Mutating a nanobody against a peptidase M15A C-terminal domain-containing protein

The target was a peptidase M15A C-terminal domain-containing protein: MLLRDTANFKIVKFACQHCGALKLDLALLMLAQALREHFGEPLKVESGYRCPVHNKAVGGAENSRHLHGDAVDLHLLNKDRGNFQKLQKLYDTALALNPNGGVGLYDWGVHVDTRGEKARWDYRSDKYKEVMGKMDV

The starting binder was a nanobody, numbered sequentially like the target: QVQLVESGGALVQPGGSLRLSCAASGFTLGLHNFRWYRQAPGKEREWVAGMEGFDGETSYEDSVKGRFTISRDDARNTVYLQMNSLKPEDTAVYYCNVYLYGHYWGQGTQVTVSS

All structures and binding effects described here were computed, and would need experiments to confirm them.

The first candidate carried H103→F in the binder's CDR3, where histidine hydrogen-bonded to the target's H75 and lay against W108. With this mutation, the complex was predicted to stay about as stable as before. Phenylalanine contacted the target's E46, H75 and W108, perhaps making up in packing for the lost hydrogen bond. The starting design remained the template, the best design so far and the basis for further mutations.

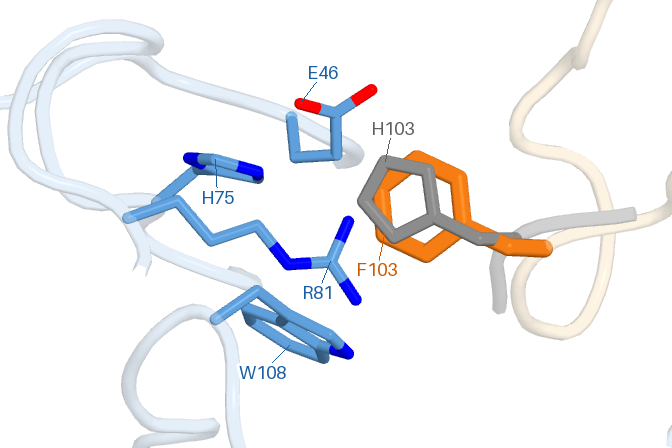
H103→F near the target's E46, H75 and W108, with the old side chain gray, the new one orange and target residues blue. Dashes in these pictures mark polar contacts in a single prediction; some don't hold up in repeat predictions, and the text doesn't count them.

Y101→G removed a CDR3 side chain that rested on the target's R50, V58, G59 and G60. What this did to predicted binding, relative to the template, was improve it. Glycine only grazed R50, and the binder's H32 lost its hydrogen bond to the target's Q17. The contacts did not explain the gain, though the ring may have fitted awkwardly. This candidate became the template.

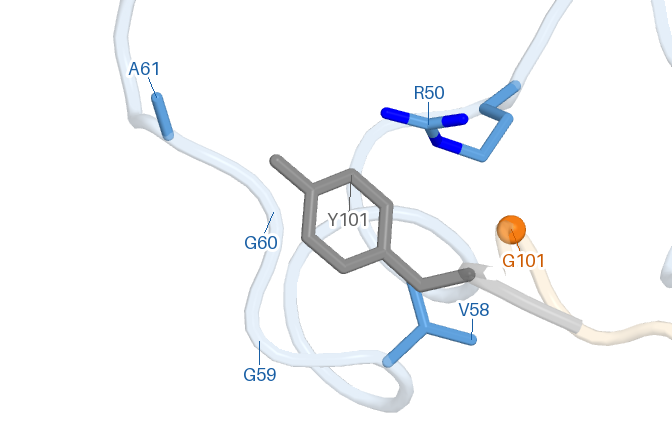
Y101→G near the target's R50, V58, G59 and G60.

Next door, L100→T replaced a leucine that brushed the target's H54 and V58. This CDR3 mutation weakened modelled binding and was dropped. Threonine hydrogen-bonded to H54 and contacted V58, while the binder's N33 and Y99 gained contacts with the target's K44 and H75, respectively. Possibly the new bond did not repay the cost of taking a polar group out of water.

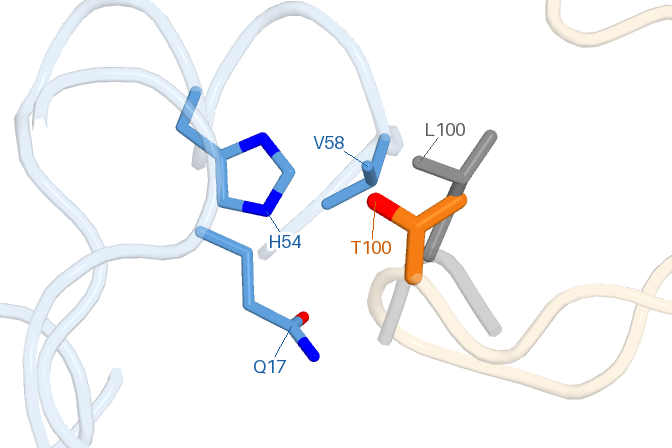
L100→T near the target's Q17, H54 and V58.

G30→Y/Y99→I changed a CDR1 glycine that just reached the target's Q17, and a CDR3 tyrosine that lay against the target's E46, S47, D73 and W108 and hydrogen-bonded to D73. With the template as the baseline, the pair sharply lowered predicted affinity. The binder could no longer be placed reliably. Losing the tyrosine's ring and hydroxyl was a plausible cause, but neither mutation was tried alone.

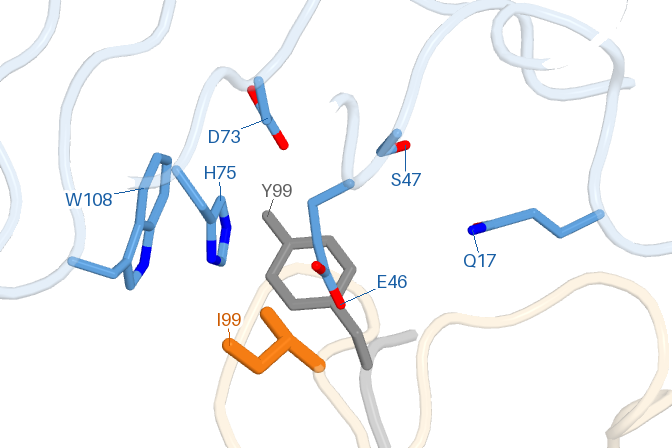
Y99→I near the target's E46, S47, D73 and W108.

In CDR1, N33→R replaced an asparagine that hydrogen-bonded to the target's E46. Per the model, it probably impaired recognition severely. No dependable binding geometry emerged. Although arginine can pair with glutamate, it may have been too long for this spot, where the binder's R35 already engaged E46.

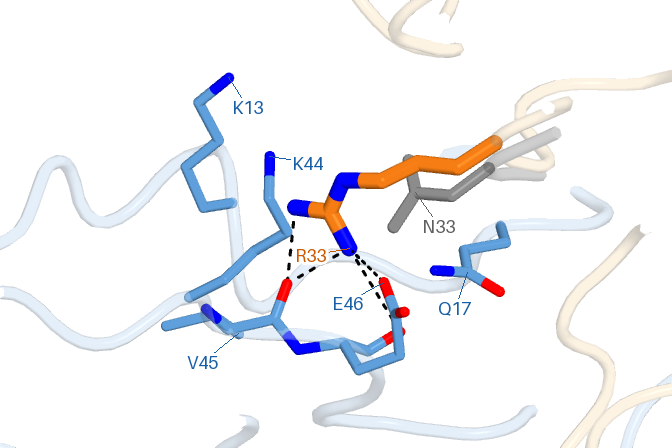
N33→R near the target's K44, V45 and E46.

E52→L/Y99→E altered both the CDR2 glutamate that formed salt bridges with the target's K13 and K44 and the tyrosine bonded to the target's D73. Owing to these mutations, the modelled complex weakened greatly, and its arrangement became uncertain. Leucine could not keep the salt bridges, and glutamate would have faced the target's acidic E46 and D73, so either change could have been responsible.

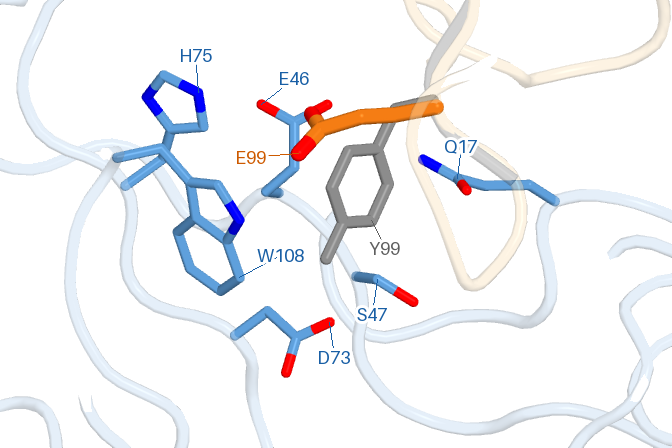
Y99→E, laid onto the earlier design's pose, near the target's E46, D73 and W108.

G101→K put a long, charged side chain where the template's glycine scarcely met the target's R50. What it did to computed binding was essentially nothing. Lysine contacted the target's V58 and G59 and hydrogen-bonded to the G59 backbone, while the binder's Y104 bonded to the V58 backbone. Since lysine served about as well, the earlier gain probably came from removing tyrosine more than from anything peculiar to glycine. The template kept G101.

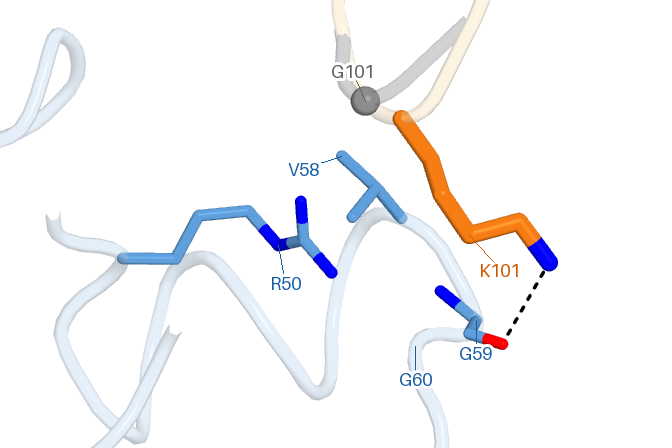
G101→K near the target's R50, V58 and G59.

H103→W enlarged the ring that hydrogen-bonded to the target's H75 and sat against both H75 and W108. This CDR3 mutation greatly weakened predicted binding. Tryptophan touched the target's H75, R81 and W108 but lacked the hydrogen bond. Phenylalanine had given up that bond without penalty, so tryptophan's size or shape was the likelier problem.

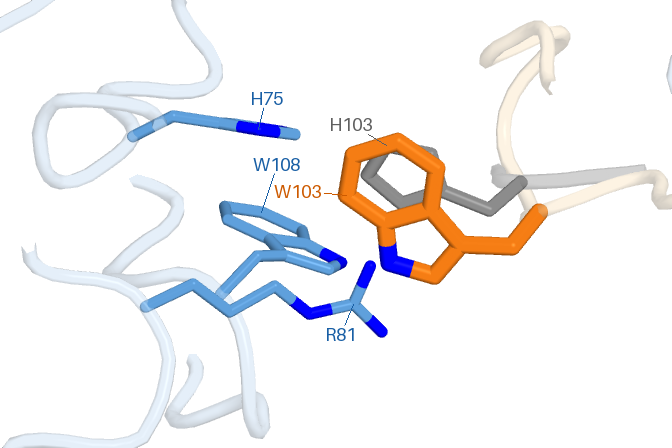
H103→W near the target's H75, R81 and W108.

N33→D exchanged the amide bonded to the target's E46 for an acid of nearly the same size. Against the template, predicted affinity fell steeply, and no trustworthy placement was found. Charged aspartate cannot donate that hydrogen bond and would probably repel E46. Together with the arginine result, this suggested a need for a compact, neutral donor.

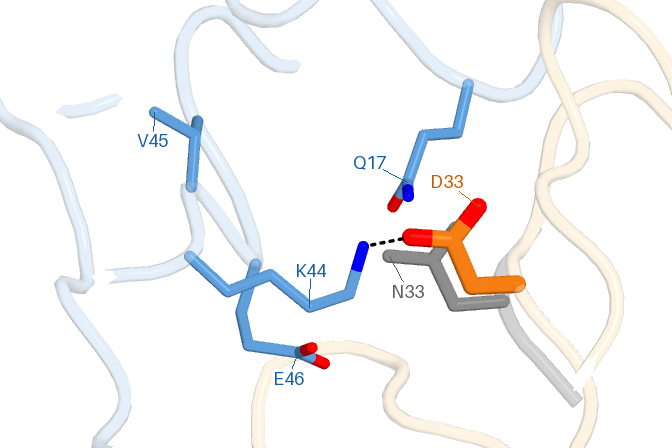
N33→D near the target's K44, V45 and E46.

In CDR2, F54→Y added a hydroxyl to a ring lying on the target's K13, A15 and Q17. Per the model, this probably left recognition intact. Tyrosine contacted the target's V12 and K13, apparently an even trade, and the template stayed as it was.

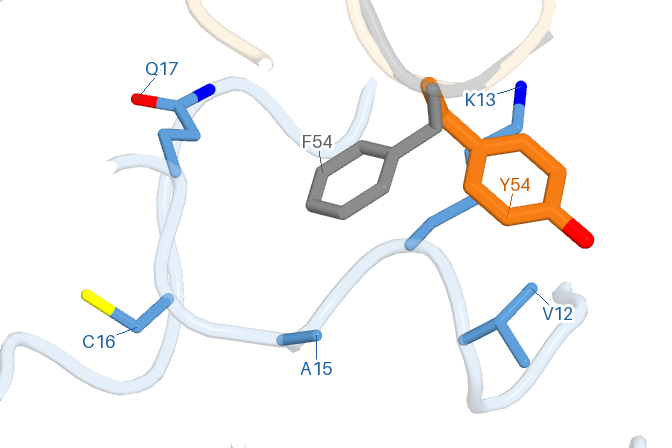
F54→Y near the target's V12, K13, A15 and Q17.

R35→S shortened a CDR1 arginine that formed a salt bridge with the target's E46 and both touched and hydrogen-bonded to N78, while lying near the like-charged K44. Owing to this mutation, the complex was predicted to be far weaker. The binder had no well-defined position on the target. Arginine's links to E46 and N78 probably outweighed any repulsion from K44.

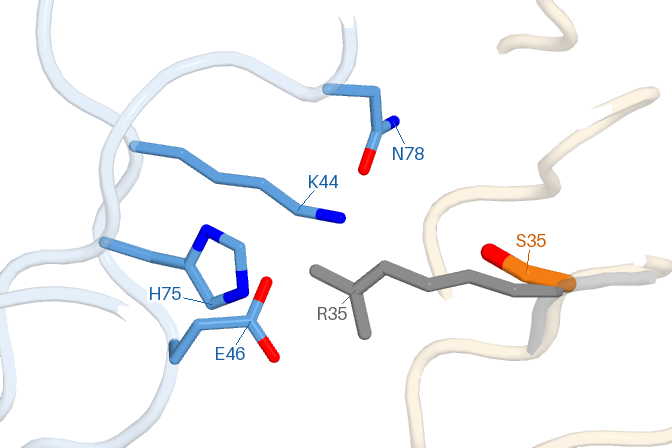
R35→S near the target's K44, E46 and N78.

F54→S put a small polar group in place of the ring covering the target's K13, A15 and Q17. What this did to expected binding was next to nothing, and the template was retained. Serine made only glancing contact with K13, which suggested that the ring contributed less than its contacts implied.

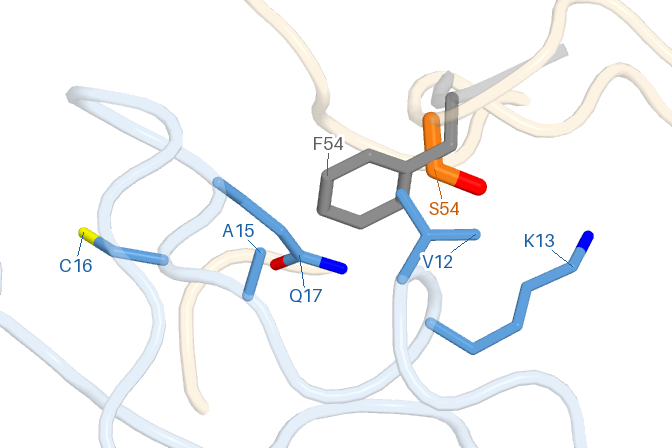
F54→S near the target's K13, A15 and Q17.

Y99→R introduced a positive charge where tyrosine met the target's E46, S47, D73 and W108. This CDR3 mutation weakened predicted binding drastically, leaving no reliable structure of the complex. Complementing the nearby acids was apparently not enough: the site seemed to favor a flat ring with a hydroxyl positioned for D73.

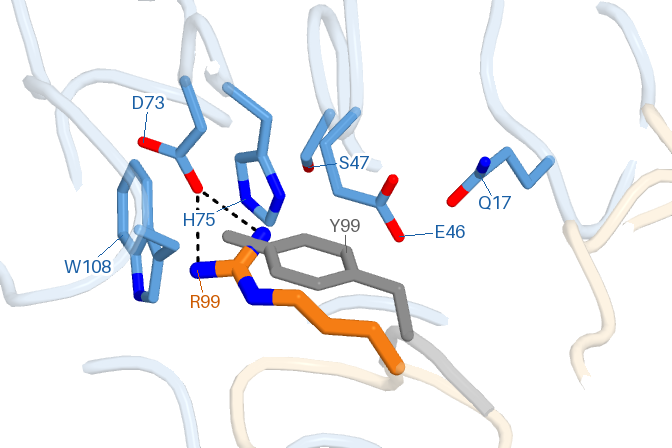
Y99→R near the target's E46, S47, D73 and W108.

L31→F/S59→R changed a CDR1 leucine, which lay against the target's Q17 and shared a backbone-to-backbone hydrogen bond with it, and a CDR2 serine that skimmed the target's N78. With the template as the baseline, the pair lowered computed affinity. Phenylalanine kept both Q17 interactions and reached the target's C19 and G20, whereas arginine found no lasting partner. These contacts did not account for the loss, and neither mutation could be singled out.

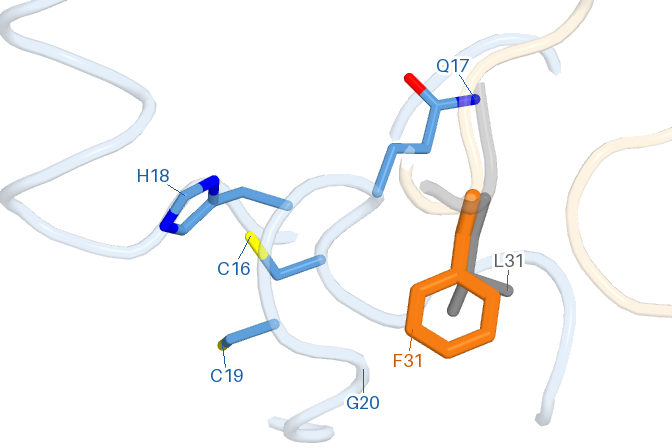
L31→F near the target's Q17, C19 and G20.

L31→F/F54→G combined the same replacement beside the target's Q17 with removal of the ring on K13, A15 and Q17. Per the model, this probably impaired recognition badly, and the binding geometry was unresolved. Serine had been tolerated at binder position 54, so ring loss alone was an unlikely explanation. Glycine may have loosened CDR2, F31 may have been unfavorable, or the two may have acted together.

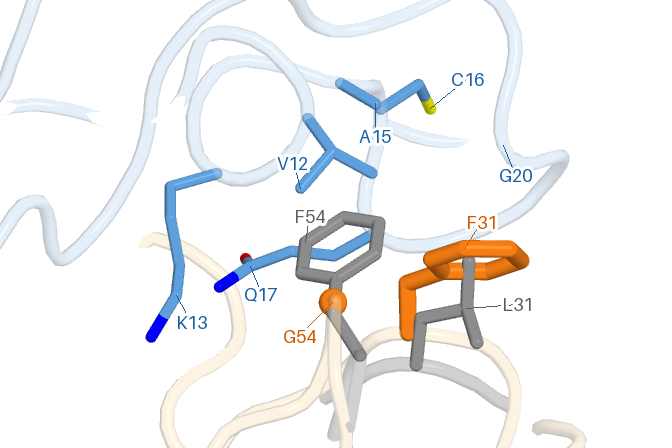
L31→F/F54→G near the target's K13, A15, Q17 and G20.

E52→W placed a large aromatic group where the binder's glutamate paired with the target's K13 and K44. Owing to this mutation, the computed complex became much weaker, with no convincing orientation for the binder. Lost charge pairing was a likely reason, although tryptophan's bulk could also have contributed.

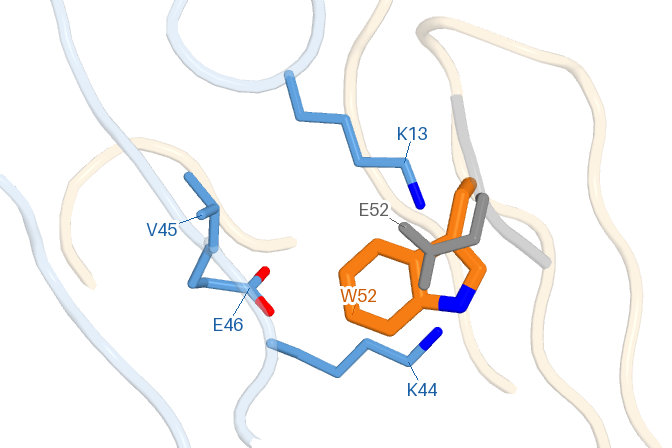
E52→W near the target's K13 and K44.

L100→Y returned to the CDR3 leucine in light contact with the target's H54 and V58. What this variant did to predicted binding was improve it. Tyrosine settled against the target's helical residues H54, A57 and V58, although the binder's Y99 lost its packing against the target's D73. A broad ring probably covered this surface better than leucine or threonine could. This candidate, carrying Y100 and G101, became the template.

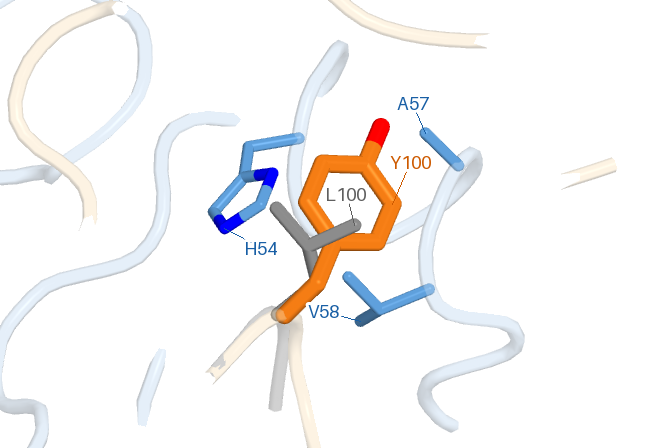
L100→Y near the target's H54, A57 and V58.

L31→Y/H103→F replaced the leucine on the target's Q17 and the histidine that bonded to the target's H75 and touched W108. These CDR1 and CDR3 mutations strengthened modelled binding and were both kept. Y31 preserved the Q17 interactions and extended to the target's C19 and G20, while F103 contacted E46, H75 and W108. The binder's Y100 lost contact with the target's A57. Broader aromatic packing may have helped, though F31 had made the same contacts in a poorer candidate. H103→F had been neutral in the starting design, but neither mutation was isolated on this template, so the credit belonged to the pair.

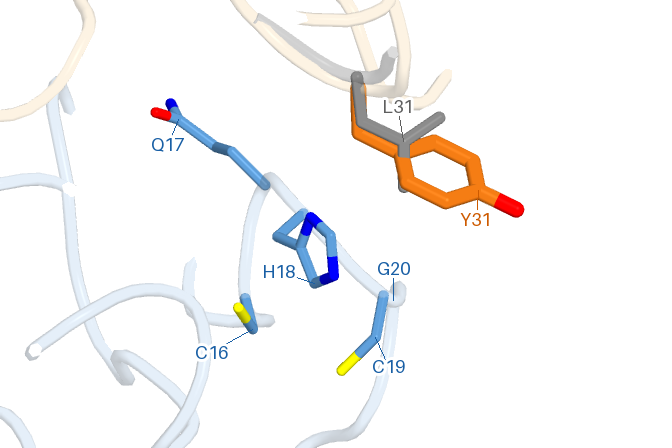
L31→Y near the target's Q17, C19 and G20.

The best design overall carried L31→Y/L100→Y/Y101→G/H103→F and was predicted to bind far better than the start, with a confidently modelled interface. Its sequence was: QVQLVESGGALVQPGGSLRLSCAASGFTLGYHNFRWYRQAPGKEREWVAGMEGFDGETSYEDSVKGRFTISRDDARNTVYLQMNSLKPEDTAVYYCNVYYGGFYWGQGTQVTVSS

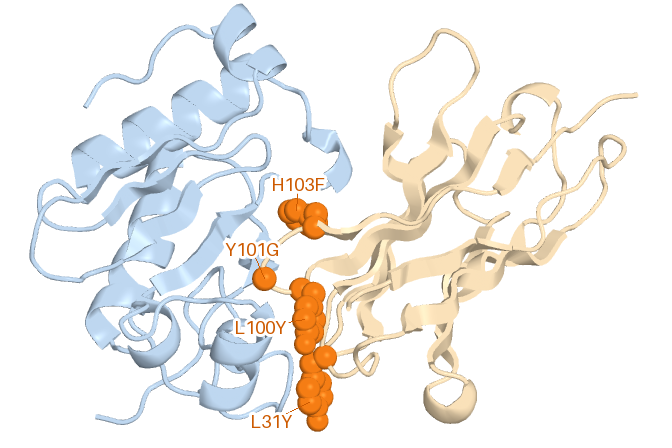
The whole final complex, with the target pale blue, the binder pale orange and side chains that differ from the start as orange spheres.

The predictions favored a binder that preserved a polar core: a compact, neutral hydrogen-bond donor at N33 for the target's E46, a long positive side chain at R35 for the target's E46 and N78, an acid at E52 for the target's K13 and K44, and tyrosine at position 99 for the target's D73. Every candidate that altered one of these fared far worse. The binder's framework residues E44 and W47 also met the target, at K127 and around N78 respectively, but were never varied.

Around that core, the predictions favored single aromatic rings: tyrosine at binder position 100 against the target's H54 and V58, and, as a pair, tyrosine at 31 on the target's Q17 loop with phenylalanine at 103 beside its H75 and W108. Binder position 101 did better with glycine or lysine than with tyrosine, and position 54 accepted phenylalanine, tyrosine or serine. The choices to avoid were threonine at 100, tryptophan at 103, the tested pairs containing F31, and new charges at 33 or 99, even ones that looked complementary to the target.